Student: Which surface does this antibody Fv cover on its target, a histidine kinase/HSP90-like ATPase domain-containing protein from Actinomycetota?

The target sequence is: MFPENSFRGKSTYSDNKQETPDSERGKVLDDKEDLIRLRLPADPFSQQVIRLAVYMIGSRMEFNLAQLEDLRIAVDEASSFTLSHTPGDGKIQVEIGPGEEYLEIILISIPSTDCQGHLAMPASLSRLIMESVVDAVDIKNEEDLCRISLRKKSPFQEVSTI

The starting heavy and light chains are: VH: EVQLEESGGGLVTPGGSLRLSCAASGYTSGDKLLSWVRQTPEKRLEWVAFIIPDGNEKSYPDTVKGRFTISRDDAKNTLYLQMSSLQSEDTAMYYCTRSYKLIRPYWGRGTTLTVSS VL: QAVVTQESALTTSPGETVTLTCRSSTGAVTRSNFVNWVQEKPDHLFTGLIGATNKRSAGVPVRFSGSLIGGKAALTITGAQTEDEAIYFCALLYGTHLVFGGGTKLTVL

Structure prediction before any mutation:
Amino acid sequence: MFPENSFRGKSTYSDNKQETPDSERGKVLDDKEDLIRLRLPADPFSQQVIRLAVYMIGSRMEFNLAQLEDLRIAVDEASSFTLSHTPGDGKIQVEIGPGEEYLEIILISIPSTDCQGHLAMPASLSRLIMESVVDAVDIKNEEDLCRISLRKKSPFQEVSTI
Amino acid sequence: EVQLEESGGGLVTPGGSLRLSCAASGYTSGDKLLSWVRQTPEKRLEWVAFIIPDGNEKSYPDTVKGRFTISRDDAKNTLYLQMSSLQSEDTAMYYCTRSYKLIRPYWGRGTTLTVSS
Amino acid sequence: QAVVTQESALTTSPGETVTLTCRSSTGAVTRSNFVNWVQEKPDHLFTGLIGATNKRSAGVPVRFSGSLIGGKAALTITGAQTEDEAIYFCALLYGTHLVFGGGTKLTVL
Repeated sequence: MFPENSFRGKSTYSDNKQETPDSERGKVLDDKEDLIRLRLPADPFSQQVIRLAVYMIGSRMEFNLAQLEDLRIAVDEASSFTLSHTPGDGKIQVEIGPGEEYLEIILISIPSTDCQGHLAMPASLSRLIMESVVDAVDIKNEEDLCRISLRKKSPFQEVSTI
Repeated sequence: EVQLEESGGGLVTPGGSLRLSCAASGYTSGDKLLSWVRQTPEKRLEWVAFIIPDGNEKSYPDTVKGRFTISRDDAKNTLYLQMSSLQSEDTAMYYCTRSYKLIRPYWGRGTTLTVSS
Repeated sequence: QAVVTQESALTTSPGETVTLTCRSSTGAVTRSNFVNWVQEKPDHLFTGLIGATNKRSAGVPVRFSGSLIGGKAALTITGAQTEDEAIYFCALLYGTHLVFGGGTKLTVL
């Protein structure tokens, strides 16, 4: 299920609040009940791990196949962008938070570098691709922080009230 | 409502230059991708340039790369296409388009370029 | 170098359902091609109907729908009306390049 690299990582720690970057002390994803947090090598293989995790969580949330493909496209773009801004000895951290209103996915370069230091690309074609398949994209590019946040509306909200 | 108006078309001899303009009325701050598309006399649509304003990223097909330059003036909410080394194959109706989330609902009425000796 | 192929012409009648298709020379059309459908009416009036495969533009009638069927993109008009007589173009995104099909002339008799 997990790749060998991610399995040896942080899965045995349950207190992520002391180890998180400053942006996570502000808490994008406060609910720990269903939160999945991965810290992965800055390696293209990590993209496969992220894709599978999002697919499994999205499938459990009952996203249909078209919505799951949308999530894959967004996550592939977001992870490729994040990897391109992560030093070769760095990590990429991913938070996957299922919620009642939406699924939220956060990607963070570790150690954080200025996204603009490598490319002037916070508004790249990759951003437009992500924005076309999910409901919200937020790219934070601050001193020593490169973070992408994706939100896809939960399928339960689209079906219910008659 | 958003309205797009192209201008600057005309008759030019081969090797000439021309600048097209596209002005928006009913401005929207949500525009994410701006493009020029042309329709040839054979009624084929061809993409000729786009710009992503946030990163100033520009892209062109090989048929016009090096001869055409897309640009914008944010203060005037105006898109430009600077064309040089014009060839007869560049004869077309030129449209500007504006996209949001890769959906292109807004098209102008077009301006005609004829390259003829 | 990708080629996008559409039917040259289709004829339908008011109230009928008609489906226009759009095929890629490079293989199956997927959501990664971000298919757009554009309508051209007389006097060079272009309107974007559908983007990102199935997302209707604001103000576009619900009888227009976009989908992927059998490795092709499809524009379906459910209950065609006489005002739907037009030329319909699809466009596919390949990396940073946008490629249009040749257009389908839809006649509604």

Tutor: Mostly two helical stretches, one bearing the acidic E69 and D70, the other the hydrophobic L125, L128 and I129. Every structure and binding outcome here comes from computation, and nothing is measured. Numbering runs sequentially along each chain; binder residues are marked heavy or light, and unmarked ones are the target's.

Student: What does light R31Y/S32R do in CDR-L1?

Tutor: It comes out ahead in the prediction and becomes the current lead. Light Y31 still rests against A66 and E69 but cannot keep arginine's salt bridge to D70, which pairs with light K55 instead. Light R32 reaches further than serine, lying against I73 and pairing with D76. That reach may outweigh having R51 and R72 nearby.

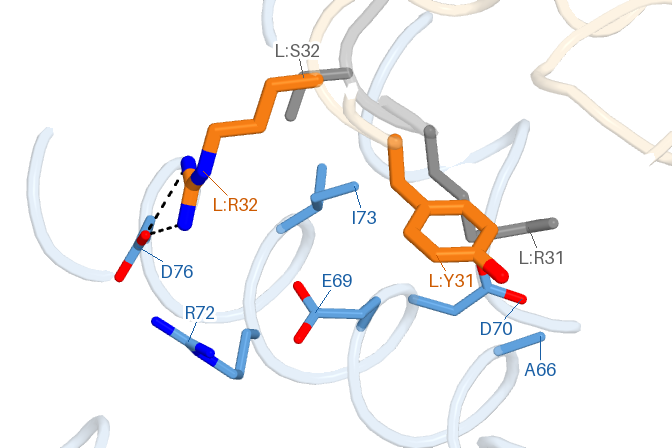
Light R31Y/S32R near A66, E69, D70, I73 and D76, with old side chains gray, new ones orange and target residues blue. These views use one predicted model apiece and draw its polar contacts as dashes; the text goes by what most predictions agree on, which may be fewer bonds.

Student: And heavy L102F with light T96Q, in the two CDR3 loops?

Tutor: This pair is predicted to bind more weakly than the current lead. Heavy L102 nestles against L128, I129 and S132, whereas phenylalanine keeps only S132, so a rigid ring may fit poorly. Light Q96 meets L125, as threonine does.

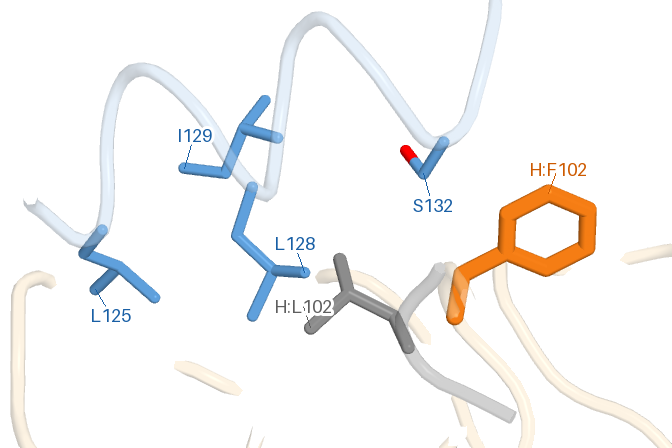
Heavy L102F beside L125, L128, I129 and S132.

Student: How about light Y31R/N54D?

Tutor: It comes out far ahead in the prediction, and both mutations carry forward. Restored light R31 pairs with D70, displacing light K55, and hydrogen-bonds to the backbone of A66. Light D54, in CDR-L2, has no lasting contact. Having both CDR-L1 arginines on this acidic helix plausibly helps, though the mutations' effects can't be separated.

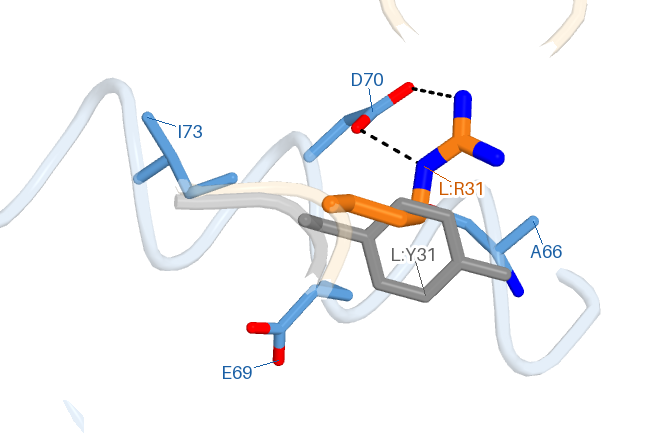
Light Y31R with A66, E69, D70 and I73.

Student: What happens with heavy G30D/D54L?

Tutor: The trial is predicted to be neutral, so the current lead stays. Heavy position 30, in CDR-H1, remains out of contact. In CDR-H2, where aspartate only grazes S124, heavy L54 hydrogen-bonds to it through its backbone and leans on R127. Heavy K32 also pairs with E131, yet these additions bring no net gain.

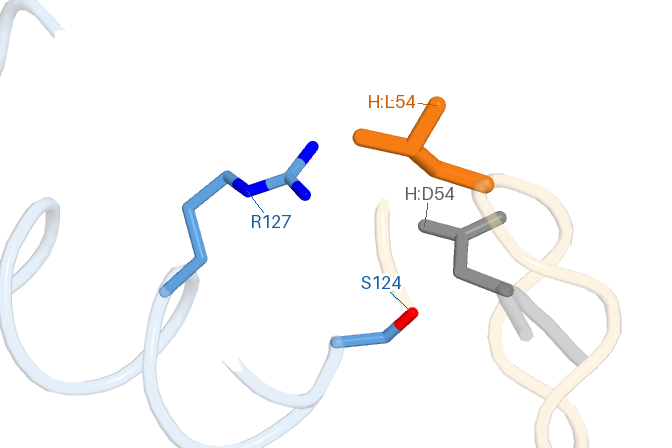
Heavy D54L next to S124 and R127.

Student: And heavy L34M with light Y94I/G95S?

Tutor: These are predicted to be beneficial, and all three join the current lead. Heavy M34 in CDR-H1 and light I94 in CDR-L3 make no lasting contact, and light S95 only brushes L125, like the glycine it replaces. Elsewhere, heavy I52 gains L128 and light L93 gains I129, while light R31 loses its hydrogen bond to A66. Any benefit seems indirect, perhaps through loop shape.

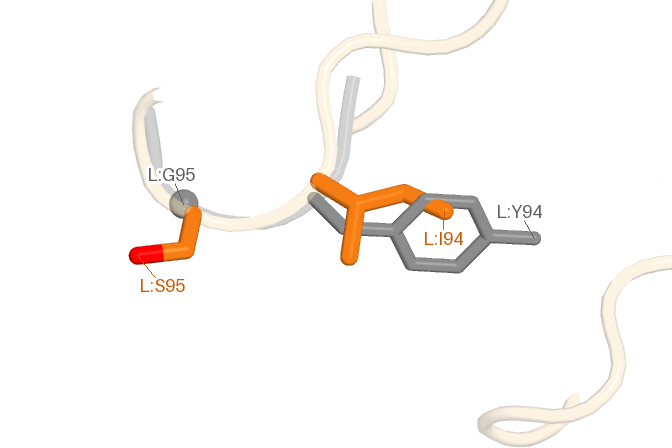
Light Y94I/G95S, with no target residue near enough to draw.

Student: What about heavy S29E with light F34L/D54N?

Tutor: That design is predicted to bind far more weakly. Light F34, in CDR-L1, covers I129, S132 and V133; the smaller leucine hardly reaches them, and heavy L102 loses I129 too. Heavy position 29 and light position 54 lack steady contacts either way, so the missing ring is the likeliest cause.

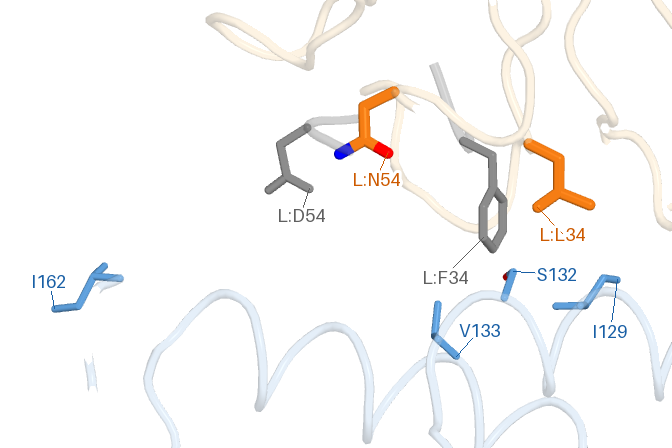
Light F34L/D54N, with I129, S132 and V133 drawn.

Student: How does heavy N56Y/K101Y with light D54V fare?

Tutor: It falls far behind in the prediction. In CDR-H3, heavy Y101 keeps lysine's contacts with L128, E131 and S132 but loses the hydrogen bond to the backbone of E131. Heavy Y56 reaches P122 and A123, while its CDR-H2 neighbours lose hydrogen bonds to S124 and contact with L128. Light V54 stays clear. The added rings seem a poor trade.

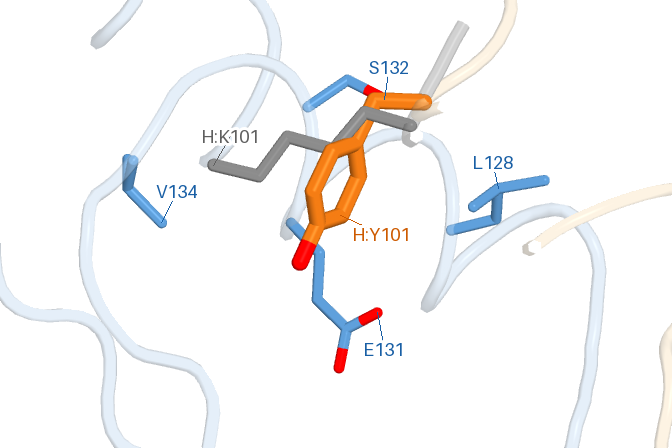
Heavy K101Y against L128, E131 and S132.

Student: And heavy I52Y/K101E?

Tutor: The pair is predicted to be deleterious. In CDR-H2, heavy Y52 retains isoleucine's contacts with S124, L125 and L128 and adds P122. Heavy E101, however, lets go of L128 and E131 and scarcely meets S132. An acid beside E131 is probably unwelcome, though the tyrosine may contribute.

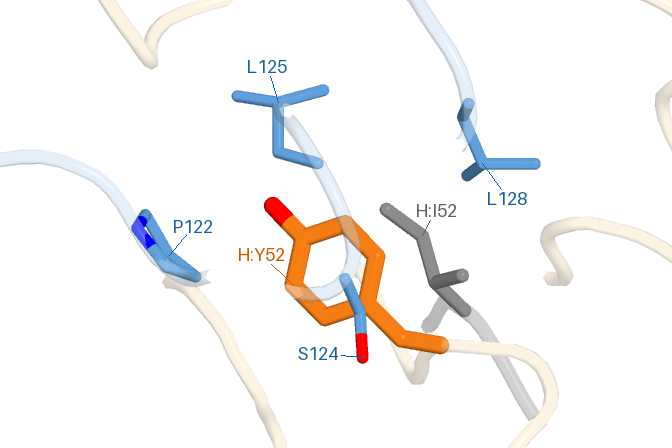
Heavy I52Y among P122, S124, L125 and L128.

Student: What comes of heavy D54Y with light K55V?

Tutor: Predicted binding is much weaker. Heavy Y54 lies against R127 and hydrogen-bonds to E131, but the backbone bond to S124 goes, the binder shifts, and heavy I52 leaves L128. Light position 55 has no steady contact before or after. The ring may gain its contacts by unseating the binder.

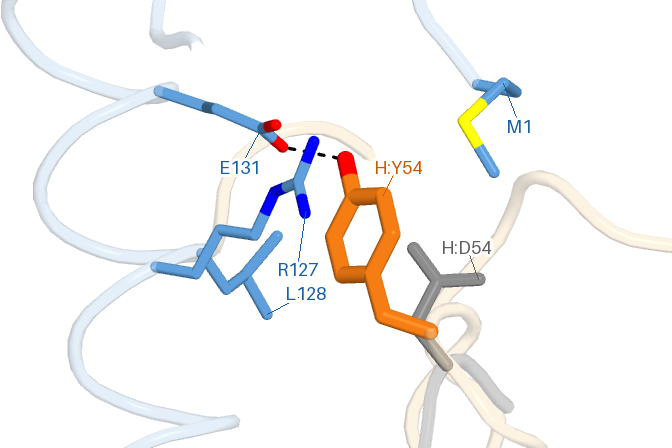
Heavy D54Y near R127, L128 and E131.

Student: And heavy D54E with light R31Y/F34M?

Tutor: This comes out far behind in the prediction. Heavy E54 gains a salt bridge to R127 but approaches the like-charged E131. Light Y31 gives up the D70 bridge, and light M34 only skims the patch phenylalanine covers. The light-chain losses probably outweigh the new charge pair.

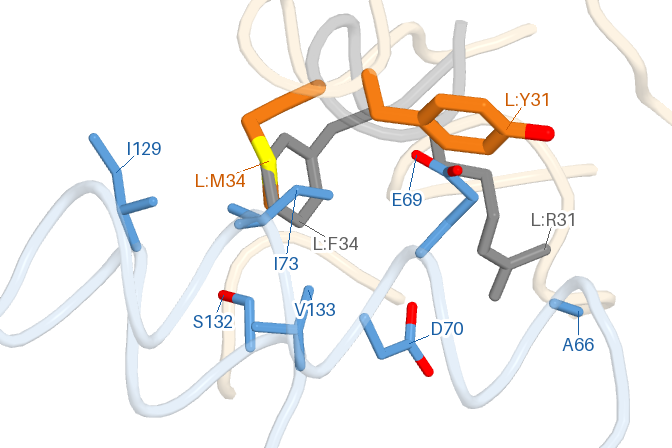
Light R31Y/F34M facing E69, D70, I73, I129, S132 and V133.

Student: What about light R31K/F34I?

Tutor: It is predicted to bind more weakly. Light K31 keeps the D70 bridge but trades A66 and E69 for V133. Light I34 loses I129 and V133, and CDR-H3 also loosens its hold. A branched hydrophobic side chain apparently cannot supply the ring's broad face.

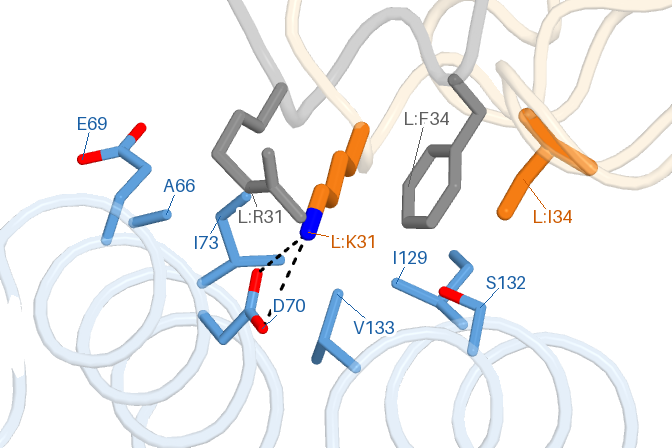
Light R31K/F34I with A66, E69, D70, I129, S132 and V133.

Student: And heavy I52S with light R56K?

Tutor: The prediction puts it behind. Heavy S52 abandons L125 and L128 and only grazes S124, although heavy P53 picks up L128. Light position 56, in CDR-L2, makes no lasting contact with either side chain. Serine is probably too small and polar to cover those leucines.

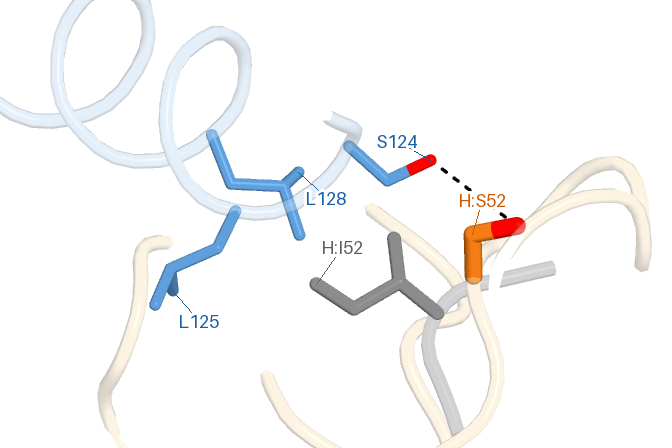
Heavy I52S beside S124, L125 and L128.

Student: What does heavy L102R with light R31Y do?

Tutor: It is predicted to be strongly deleterious. Heavy R102 leaves L128, I129 and S132 and ends up near the positive K152, with the binder repositioned. Light Y31 touches I73 but loses A66, E69 and D70. Charge probably suits leucine's hydrophobic site badly, though the lost salt bridge may matter too.

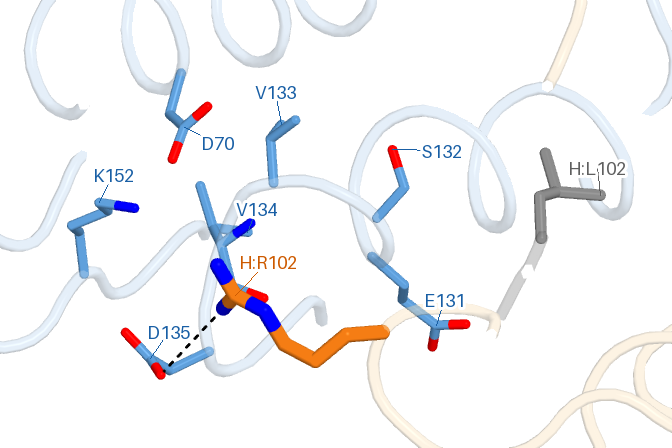
Heavy L102R, with the old binder laid onto the new pose, near S132, V133 and K152.

Student: And heavy K32H with light F34M?

Tutor: This pair comes out behind in the prediction. In CDR-H1, the long heavy K32 reaches L128, which histidine does not. Light M34 holds only V133, losing I129 and S132. Both mutations uncover hydrophobic target surface, so either could be responsible.

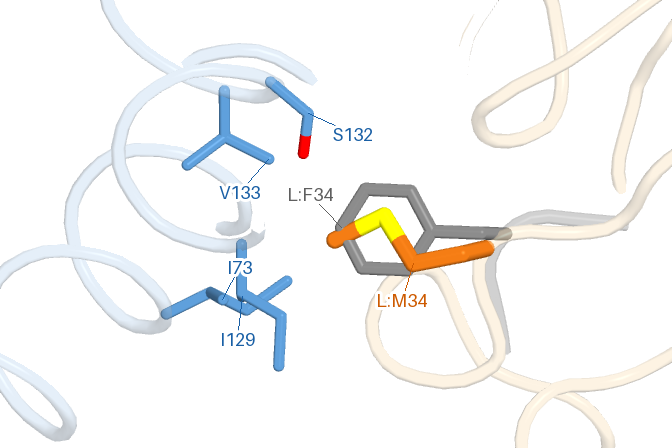
Light F34M near I129, S132 and V133.

Student: How about heavy G55F with light R31K?

Tutor: Far weaker binding is predicted. Heavy F55 adds contact with S124 and R127, but heavy D54 loses its backbone bond to S124, and heavy K101 slips off E131 and S132. Light K31 retains E69 and D70 but not A66. Replacing a flexible glycine may distort CDR-H2, although lysine's share is unresolved.

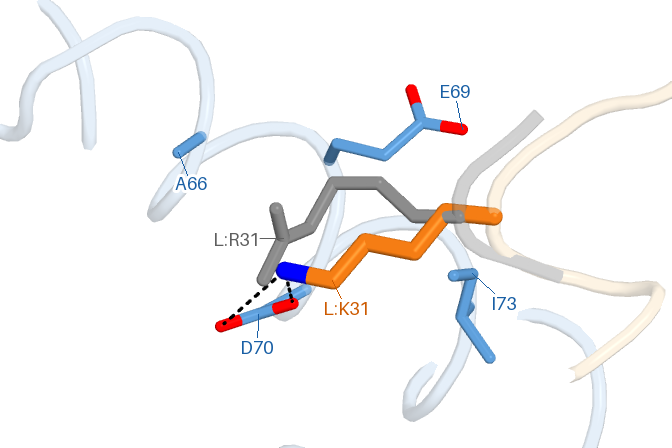
Light R31K with A66, E69, D70 and I73.

Student: And light R32S/I94Y?

Tutor: Restoring these starting residues is predicted to be deleterious. In the current lead, light R32 lies against I73 and I129 and pairs with E77; serine is too short for that. Light Y94 has no steady contact, but light L93 loses I129. This fits a useful role for the arginine without isolating it.

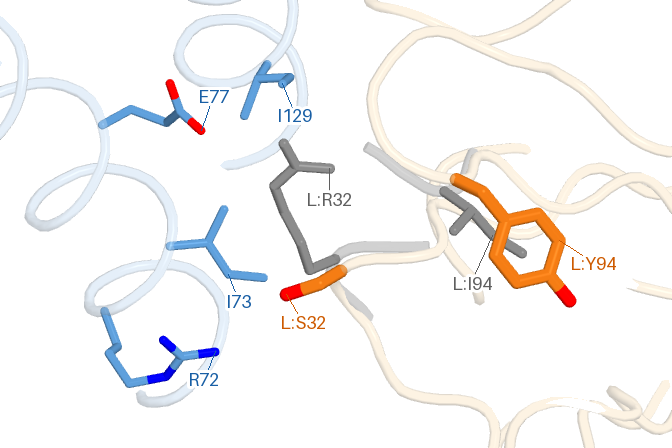
Light R32S/I94Y, with R72, I73, E77 and I129 drawn.

Student: Which design is best overall?

Tutor: The one from the fifth trial, carrying heavy L34M and light S32R/N54D/Y94I/G95S. It is predicted to bind far more tightly than the start, with a confidently modelled interface.

Its sequences are: VH: EVQLEESGGGLVTPGGSLRLSCAASGYTSGDKLMSWVRQTPEKRLEWVAFIIPDGNEKSYPDTVKGRFTISRDDAKNTLYLQMSSLQSEDTAMYYCTRSYKLIRPYWGRGTTLTVSS VL: QAVVTQESALTTSPGETVTLTCRSSTGAVTRRNFVNWVQEKPDHLFTGLIGATDKRSAGVPVRFSGSLIGGKAALTITGAQTEDEAIYFCALLISTHLVFGGGTKLTVL

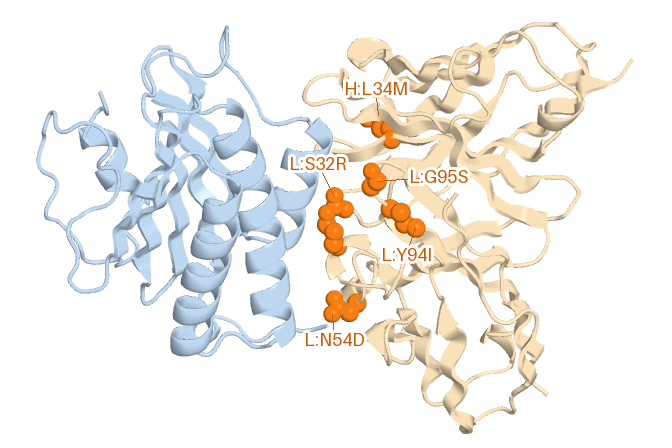
The final complex, with the target pale blue, the binder pale orange and side chains that differ from the start as orange spheres.

Student: So what does this target want from a binder?

Tutor: The predictions favor arginines at light 31 and 32, pairing with D70 and E77 on the acidic helix. On the other helix they favor close hydrophobic coverage: an aromatic light F34 over I129 and V133, and aliphatic heavy I52 and L102 around L125, L128 and I129, supported by heavy L33 and light L93. Long lysines at heavy 32 and 101 reach L128, and the latter also hydrogen-bonds to the backbone of E131.

They disfavor designs that lose the light F34 ring, shrink heavy I52, put an acid at heavy 101, or place a ring or charge at heavy 102. Designs adding aromatics to CDR-H2 also fall behind despite new contacts. Since every trial combines mutations, these preferences are inferences, firmest where a pattern recurs, as at light 34.